The surface this minibinder covers on U6 snRNA-associated Sm-like protein LSm5 is a largely hydrophobic stretch of strands, bordered by polar side chains, loops and a helix. The 92-residue binder meets it with an N-terminal loop and two helices. All structures and outcomes below express how a predictive model sees the interface, and none comes from an experiment.

Target sequence: MEGSLLPLELVDKCIGSRIHIIMKSSDKEIVGTLLGFDDFVNVVLEDVTEFEMTPEGRRITKLDEILLNGNNIAMLIPGGEGPEV

Starting binder: PEYPYLMNFGDDPEENKKIIKRLAEILANAEPEAMLKILEGFKKSAKLIEEDHRKFLIEQIEKVIEKAKKEKKKDREERLKVLKEILEVIRQ

This is the structural model for those sequences.
């Protein structure tokens, strides 16, 4: 509860929409459709594209559905398609 | 512990700086609808951002604004207006 009190209302408005997630490890970003979340901002996404930035370039992985732990999420950003697709 | 919708950083200052730079890049290329949602997030969470991160974010957004003034993008004036509003909210 306390970890997500103020911004939960804004995240709730994003259910069903594309969101862009930046992980605490700055080399990973995730875009997907937000299906739900809990009080700790653990999130379930569908139609997911995962972007990993490596010194050799961008690596892209497609996933049907994932669960992300809120402790690993640095930012939740409404909209967007992630790094250049 | 509290985890604001935006700016839930880890313990690595260099990674945190990279994340802040990435946010600035996202703002520079964001659609107006996305920018407005980001503004709403900052209105509710900007006070929760640590001072060092806030100062660095301000510097990055100022650079985005200066670059946007020189670019010929569709919706340039609307983008500049929203970016300036975001900056005002973060400066508190």
């Amino acid at each position: 509860m306390e970890g997500s009190l103020l911004p939960l209302e804004l995240v709730d408005k994003c259910i069903g929409s594309r969101i862009h997630i930046i992980m605490k490890s700055s080399d990973k970003e995730i875009v997907g459709t937000l299906l739900g979340f809990d009080d700790f901002v653990n999130v379930v996404l569908e139609d997911v594209t995962e972007f990993e930035m490596t010194p050799e370039g961008r690596r892209i992985t497609k996933l049907d559905e994932i669960l992300l732990n809120g402790n690993n999420i640095a930012m939740l950003i409404p909209g967007g398609e992630g790094p250049e697709v | 512990p509290e985890y604001p919708y935006l700016m839930n950083f880890g313990d690595d200052p260099e990674e945190n700086k990279k994340i802040i730079k990435r946010l600035a890049e996202i703002l520079a290329n964001a659609e107006p609808e996305a920018m407005l949602k980001i503004l709403e997030g900052f209105k509710k969470s900007a006070k929760l951002i640590e001072e060092d991160h806030r100062k660095f974010l301000i510097e990055q957004i100022e650079k985005v604004i200066e670059k946007a003034k020189k670019e010929k993008k569709k919706d340039r004036e609307e983008r500049l207006k929203v970016l300036k509003e975001i900056l005002e909210v973060i400066r508190q």

Each candidate makes one or more swaps in the incumbent, the best binder so far, which at first is the starting design.

## Candidate 1

What follows from tyrosine in place of Leu6 and isoleucine in place of Asn8, both in the binder's loop?

Prediction: The effect is strongly negative. In the incumbent, Leu6 only grazes the target, while Asn8 hydrogen-bonds to the backbone of target Ile73 and Ala74. Isoleucine has no polar side chain to offer, but the candidate cannot be placed reliably, so neither swap can be singled out.

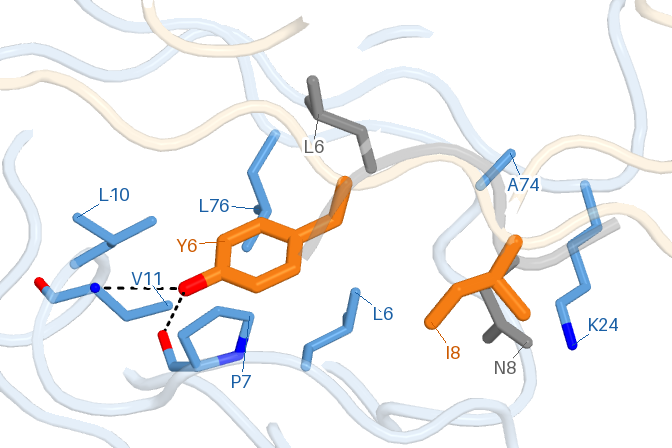
Tyrosine at 6 and isoleucine at 8 near target Ala74 and Leu76, with old side chains gray, new ones orange and target residues blue. Throughout, dashed lines are the polar contacts of just the one model drawn; the text goes by what most predictions agree on, which may be fewer bonds.

## Candidate 2

How does the binder fare with methionine in place of Asn8 and valine in place of Leu23?

Prediction: It is expected to bind far more weakly, and no dependable pose emerges. Methionine cannot copy the side-chain hydrogen bond of Asn8. Leu23, in the first helix, rests against target Met75, which the shorter valine may fail to reach.

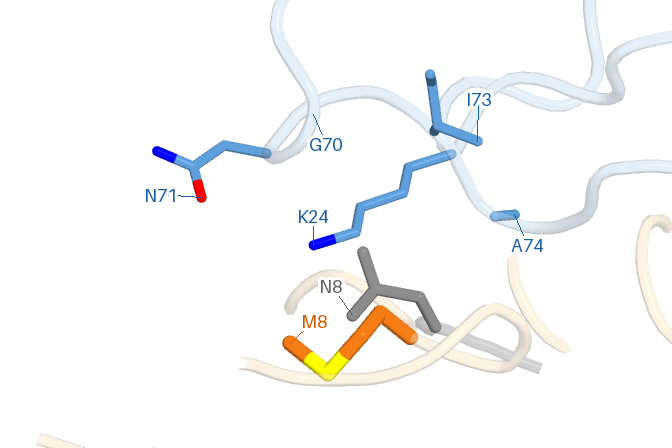
Methionine in place of Asn8, near target Ile73 and Ala74.

## Candidate 3

What about phenylalanine in place of Gly10 and valine in place of Arg22?

Prediction: Much weaker binding is predicted. Gly10 in the loop lightly touches target Lys24, and Arg22 in the first helix forms a salt bridge with target Glu29. Valine removes that charge and phenylalanine may strain the loop, though the new contacts are uncertain.

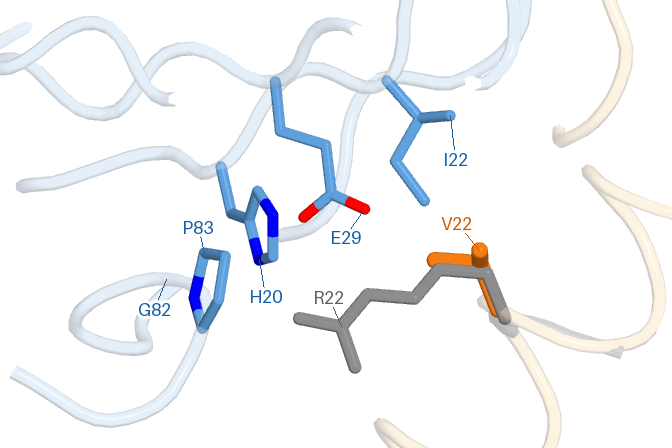
Valine in place of Arg22, overlaid on the earlier pose near target His20 and Glu29.

## Candidate 4

What comes of methionine in place of Asn8, tryptophan in place of Ala34 and serine in place of Leu48?

Prediction: The net effect is neutral, and the incumbent stays. Met8 trades the hydrogen bond to target Ile73 for packing and keeps the backbone bond to Ala74. In the second helix, Ala34 only brushes target Pro78, whereas Trp34 bonds to its backbone and lies against Ile77, Gly79 and Gly80. Position 48 makes no lasting contact either way.

The binder shifts, parting its Ile19 from target Met75 and its Ile26 from target Ile77, which may cancel the gains. Since Met8 is tolerated here, suspicion in Candidate 2 leans toward Val23.

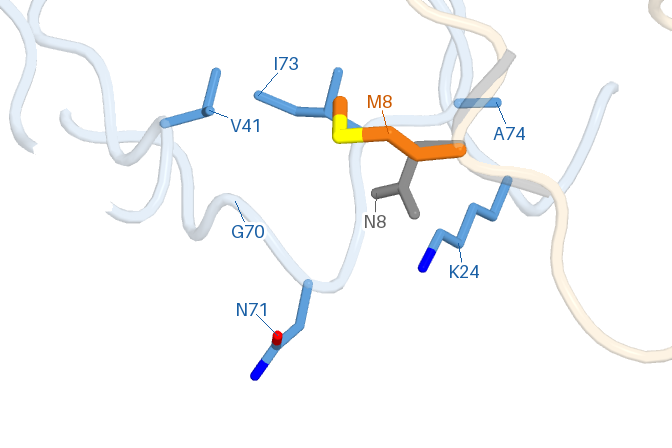
Methionine in place of Asn8, with target Val41, Ile73 and Ala74.

## Candidate 5

How does binding respond to arginine in place of Tyr5, phenylalanine in place of Met7 and methionine in place of Glu15?

Prediction: The computed effect is large and negative, with no trustworthy pose. Tyr5 lies among target Pro7, Leu10, Leu76 and Pro78, a nonpolar patch that probably suits arginine poorly. Met7 contacts target Met75, and Glu15 in the first helix makes hydrogen bonds to target Ser26 that methionine is unlikely to replace.

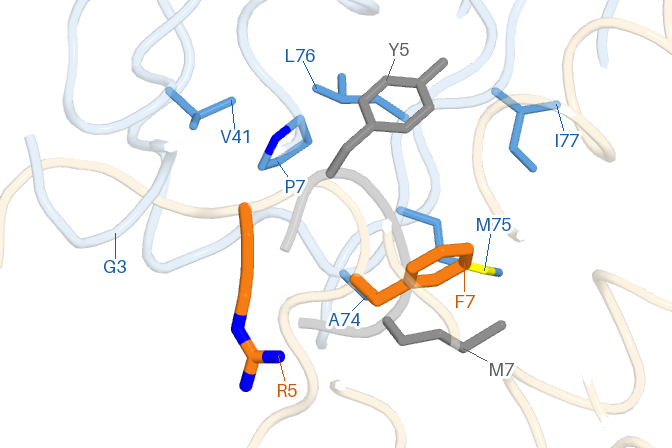
Arginine at 5 and phenylalanine at 7, overlaid on the earlier pose near target Pro7, Met75 and Leu76.

## Candidate 6

What happens with isoleucine in place of Tyr5, phenylalanine in place of Met7 and aspartate in place of Asn8?

Prediction: Modelled binding is about the same, so nothing is kept. Ile5 retains only a faint hold on the patch that tyrosine covers, while Phe7 preserves the contact with target Met75. Asp8 loses the bond to target Ile73, keeps the backbone bond to Ala74 and gains a salt bridge with Lys24, which may compensate.

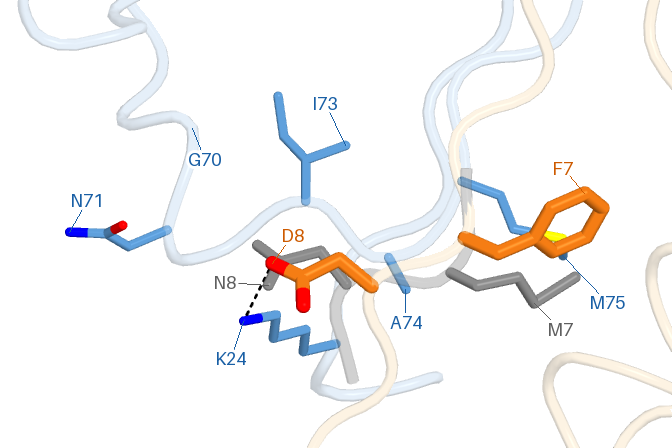
Phenylalanine at 7 and aspartate at 8, near target Lys24, Ala74 and Met75.

## Candidate 7

What does serine in place of Arg22 do alone?

Prediction: The candidate is predicted to bind much more weakly. Serine is short and uncharged, so it cannot reproduce arginine's salt bridge and packing with target Glu29, and the binder finds no convincing placement. Losing Arg22 could therefore be enough to explain Candidate 3 as well.

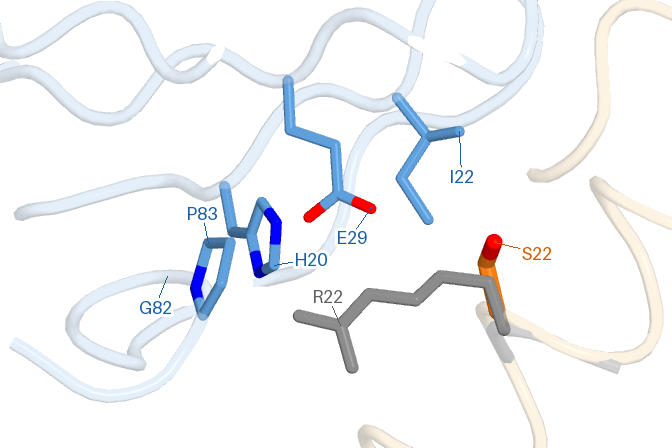
Serine in place of Arg22, overlaid on the earlier pose near target Ile22 and Glu29.

## Candidate 8

What is the effect of glutamate in place of Pro1?

Prediction: There is essentially no change, and proline stays. The binder's first residue goes from no steady contact to a glancing one with target Glu2. Binder Arg22 also picks up target Pro83, without evident benefit.

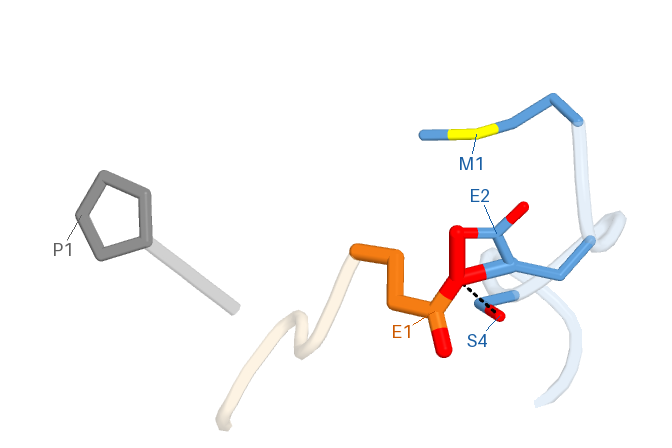
Glutamate in place of Pro1 near target Met1, Glu2 and Ser4, with the old binder overlaid on the new pose.

## Candidate 9

How does arginine in place of Lys18 compare?

Prediction: The effect on computed binding is negative. Lys18, in the first helix, leans on target Ser26. Arginine keeps the charge, and its broader tip may fit less well beside that loop, but the pose is too uncertain to show a cause.

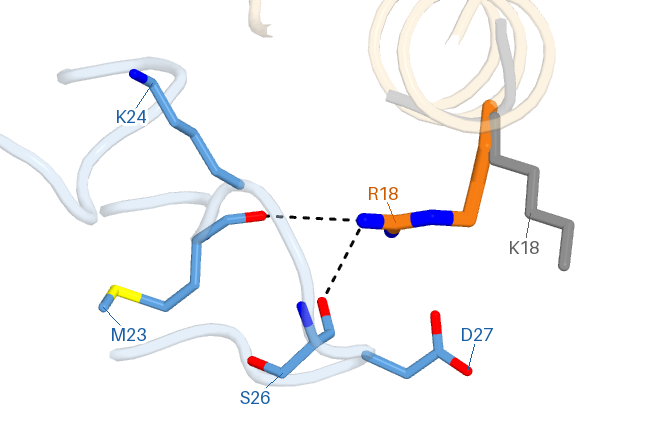
Arginine in place of Lys18, near target Ser26 and Asp27.

## Candidate 10

What results from leucine in place of Met7, alanine in place of Arg22 and glutamate in place of Lys37?

Prediction: Binding is expected to be far weaker. The original residues contact target Met75, Glu29 and Pro78, respectively, and their replacements cannot be located with confidence. Removing the Arg22 salt bridge is again a likely cause, although the other swaps may contribute.

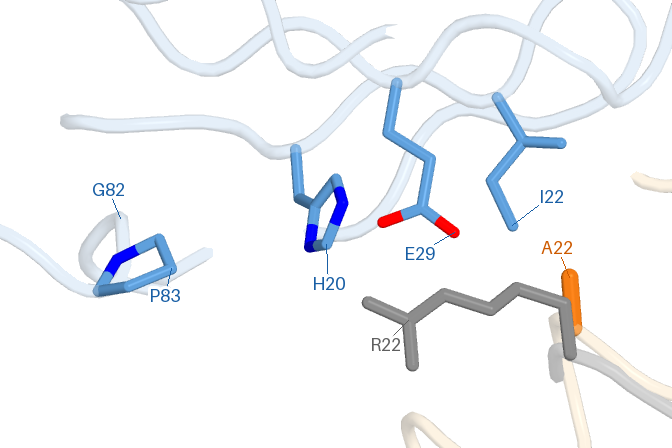
Alanine in place of Arg22, near target His20 and Glu29.

## Candidate 11

What about tryptophan in place of Phe9, leucine in place of Glu15 and glutamine in place of Glu40?

Prediction: The effect is sharply negative, and the pose is unresolved. Phe9 and Glu40 only skim target Lys24 and Leu10, whereas Glu15 hydrogen-bonds to both the side chain and backbone of target Ser26. As in Candidate 5, a nonpolar residue at 15 is suspect, but neither candidate isolates it.

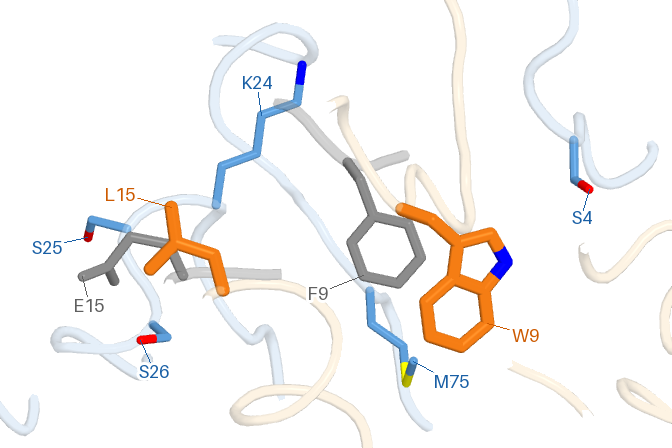
Tryptophan at 9 and leucine at 15, near target Lys24, Ser26 and Met75.

## Candidate 12

What does tyrosine in place of Glu40 do in the second helix?

Prediction: Expected binding holds level, and the swap is not kept. The ring settles against target Leu10, which glutamate hardly reaches. As the pose shifts, binder Tyr5 gains target Val41 but binder Ile26 loses target Ile77, so packing seems merely to be redistributed.

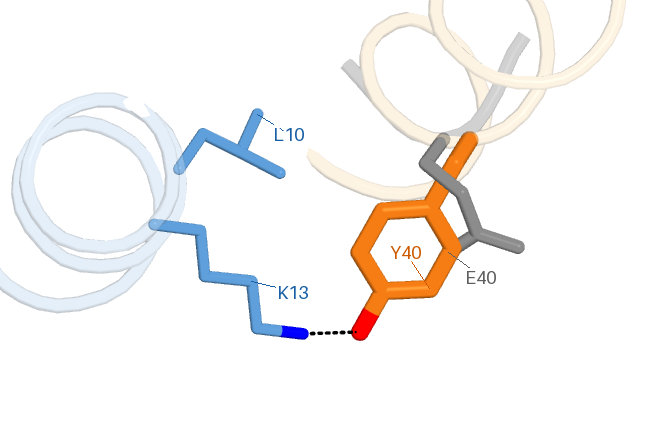
Tyrosine in place of Glu40, near target Leu10 and Lys13.

## Candidate 13

How does the binder fare with leucine in place of Ala34?

Prediction: It is predicted to bind more tightly and becomes the incumbent. Alanine scarcely meets target Pro78, while leucine presses against both Ile77 and Pro78. The pose shifts and binder Ile26 and Ile38 let go of target Ile77, but covering this nonpolar spot from position 34 apparently outweighs those losses.

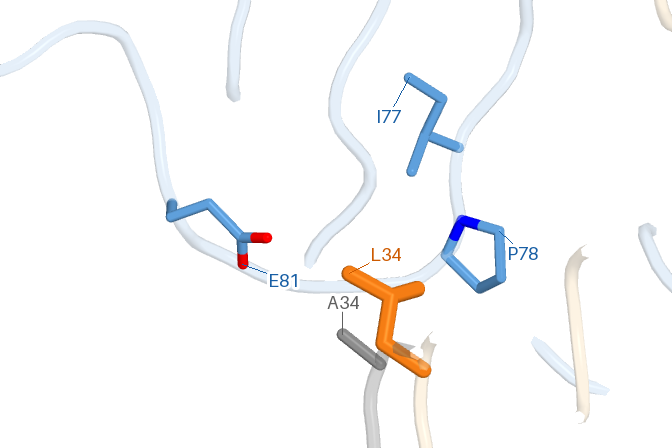
Leucine in place of Ala34, near target Ile77 and Pro78.

## Candidate 14

With Leu34 retained, what follows from isoleucine in place of Tyr5, tyrosine in place of Leu6 and phenylalanine in place of Leu23?

Prediction: The effect is positive, and all three swaps carry forward. Where Leu6 makes only light contact, Tyr6 nestles against target Val41, Ile73 and Leu76 and forms a backbone hydrogen bond with Leu76. Position 5 moves from target Ser4 to Pro78, and Phe23 reaches target Ile77 as well as Met75.

In the shifted pose, binder Glu2 forms a salt bridge with target Lys13, and binder Tyr3 and Pro4 meet target Pro78 and Leu10. Binder Asn8 loses its bond to target Ile73 and its packing with Ala74, and binder Leu34 leaves target Ile77. Broader hydrophobic coverage plausibly explains the gain, though no swap is isolated. Tyr6 also appears in Candidate 1, so its context seems to matter.

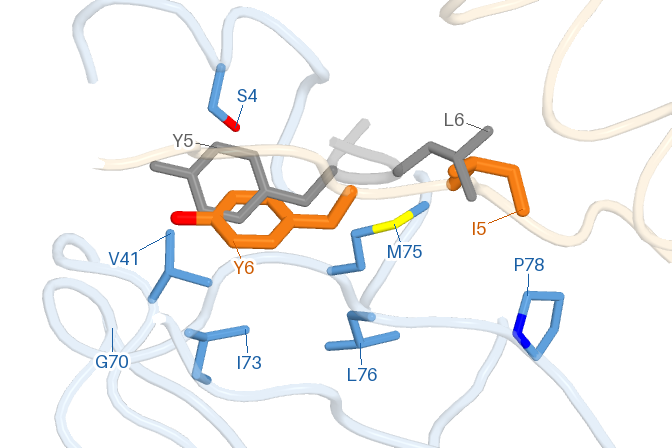
Isoleucine at 5 and tyrosine at 6 near target Val41, Leu76 and Pro78, with the old binder overlaid on the new pose.

## Candidate 15

What comes of valine in place of Pro4 and arginine in place of Lys44?

Prediction: Tighter binding is predicted, making this the incumbent. Val4 keeps proline's contacts with target Leu10 and Cys14 and exchanges Val11 for Leu6. Arg44, like lysine, lies against target Leu10. Binder Ile5 gains target Ile77 as binder Ile38 loses it, and binder Glu2 gives up both its salt bridge with target Lys13 and its closeness to the like-charged Glu9. A more adaptable loop or reduced repulsion could be responsible.

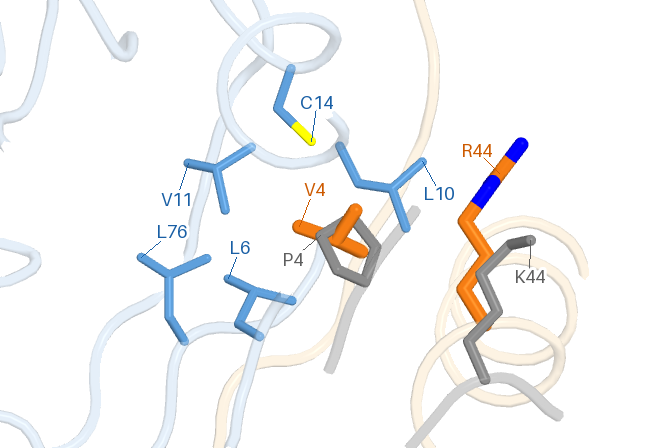
Valine at 4 and arginine at 44, near target Leu6, Leu10 and Cys14.

## Candidate 16

How does binding respond to tryptophan in place of Glu2 and serine in place of Lys18?

Prediction: The computed effect is strongly negative. Trp2 still touches target Lys13 but lacks the backbone hydrogen bond, and Ser18 drops a faint contact with target Ser26. The binder shifts, and its Ile5, Tyr6 and Phe9 lose target Ile77, Ile73 and Met75, respectively. New hydrogen bonds from binder Asn8 and Arg22 to the target backbone apparently cannot make up for the loosened loop.

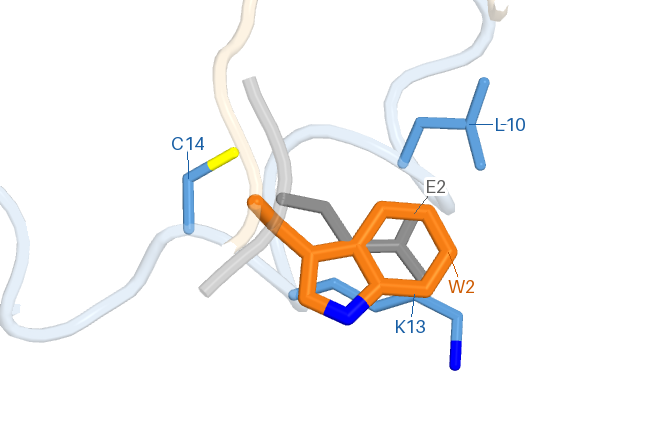
Tryptophan in place of Glu2, near target Leu10, Lys13 and Cys14.

## Candidate 17

What happens with phenylalanine in place of Tyr6, asparagine in place of Phe9 and glutamate in place of Lys37?

Prediction: This candidate is expected to bind far more weakly. Phe6 loses tyrosine's packing and its backbone bond to target Leu76, and only grazes Ala74 and Met75. Asn9 gives up target Met75 for a slight touch on Lys24, while Glu37 maintains contact with target Pro78. The damage seems to lie in the loop, but it cannot be assigned to the missing hydroxyl alone.

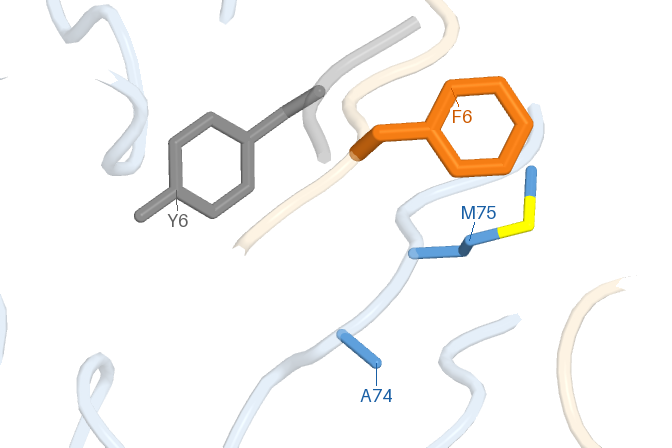
Phenylalanine in place of Tyr6 near target Ala74 and Met75, with the old binder overlaid on the new pose.

## Candidate 18

What results from alanine in place of Val4, phenylalanine in place of Ile5 and tyrosine in place of Leu48?

Prediction: Modelled binding is little changed, so the incumbent stands. Ala4 keeps target Cys14 but loses Leu6 and Leu10, and Phe5 trades target Ile77 for Met75 and Pro78. Tyr48 leaves target Leu5 to touch Gly3 and hydrogen-bond to the backbone of the target's Glu2. With further contacts gained and lost elsewhere, the changes appear to balance.

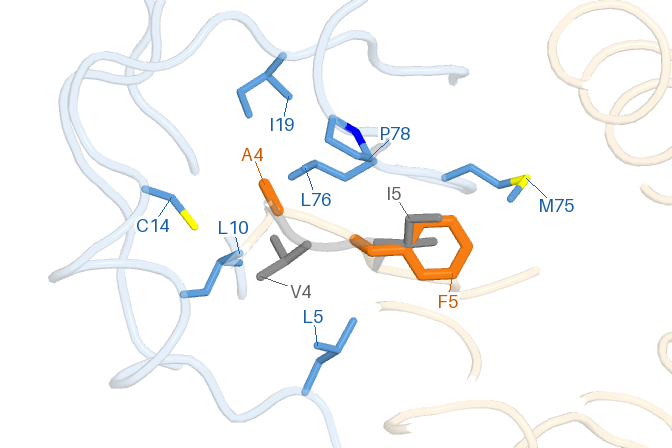
Alanine at 4 and phenylalanine at 5, near target Cys14, Met75 and Pro78.

## What the target wants

The best design is Candidate 15, predicted to bind far more tightly than the start, with a confidently modelled interface. It carries Val4, Ile5, Tyr6, Phe23, Leu34 and Arg44.

Final binder: PEYVIYMNFGDDPEENKKIIKRFAEILANAEPELMLKILEGFKRSAKLIEEDHRKFLIEQIEKVIEKAKKEKKKDREERLKVLKEILEVIRQ

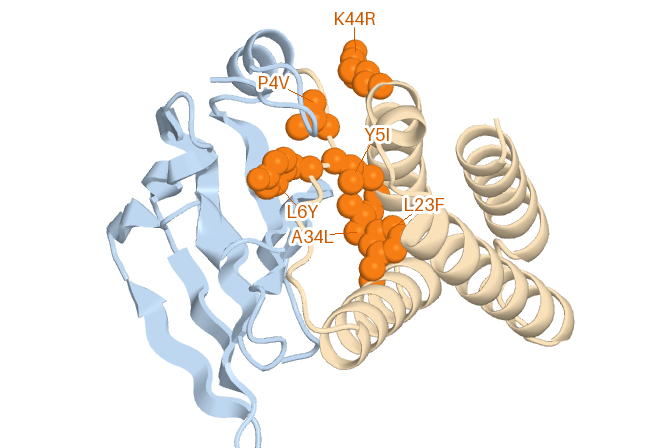
The whole final complex, with the target pale blue, the binder pale orange and side chains that differ from the start as orange spheres.

The predictions favor a binder loop that lays hydrophobic side chains along the target: Val4 by the target's helix, Tyr6 against target Val41, Ile73 and Leu76, and Met7 and Phe9 on target Met75. Backbone hydrogen bonds from binder positions 2, 6 and 8 secure this stretch. In the helices, they favor nonpolar Ile19, Phe23 and Ile26 over the target's strands, and leucine at 34 beside target Pro78.

At the polar edge, the clearest preference is for Arg22 opposite target Glu29. Lysine is favored at 18 and, less certainly, glutamate at 15, both near target Ser26. The predictions argue against removing these polar side chains or loosening the loop, and they give no reward for added bulk that only trades one contact for another.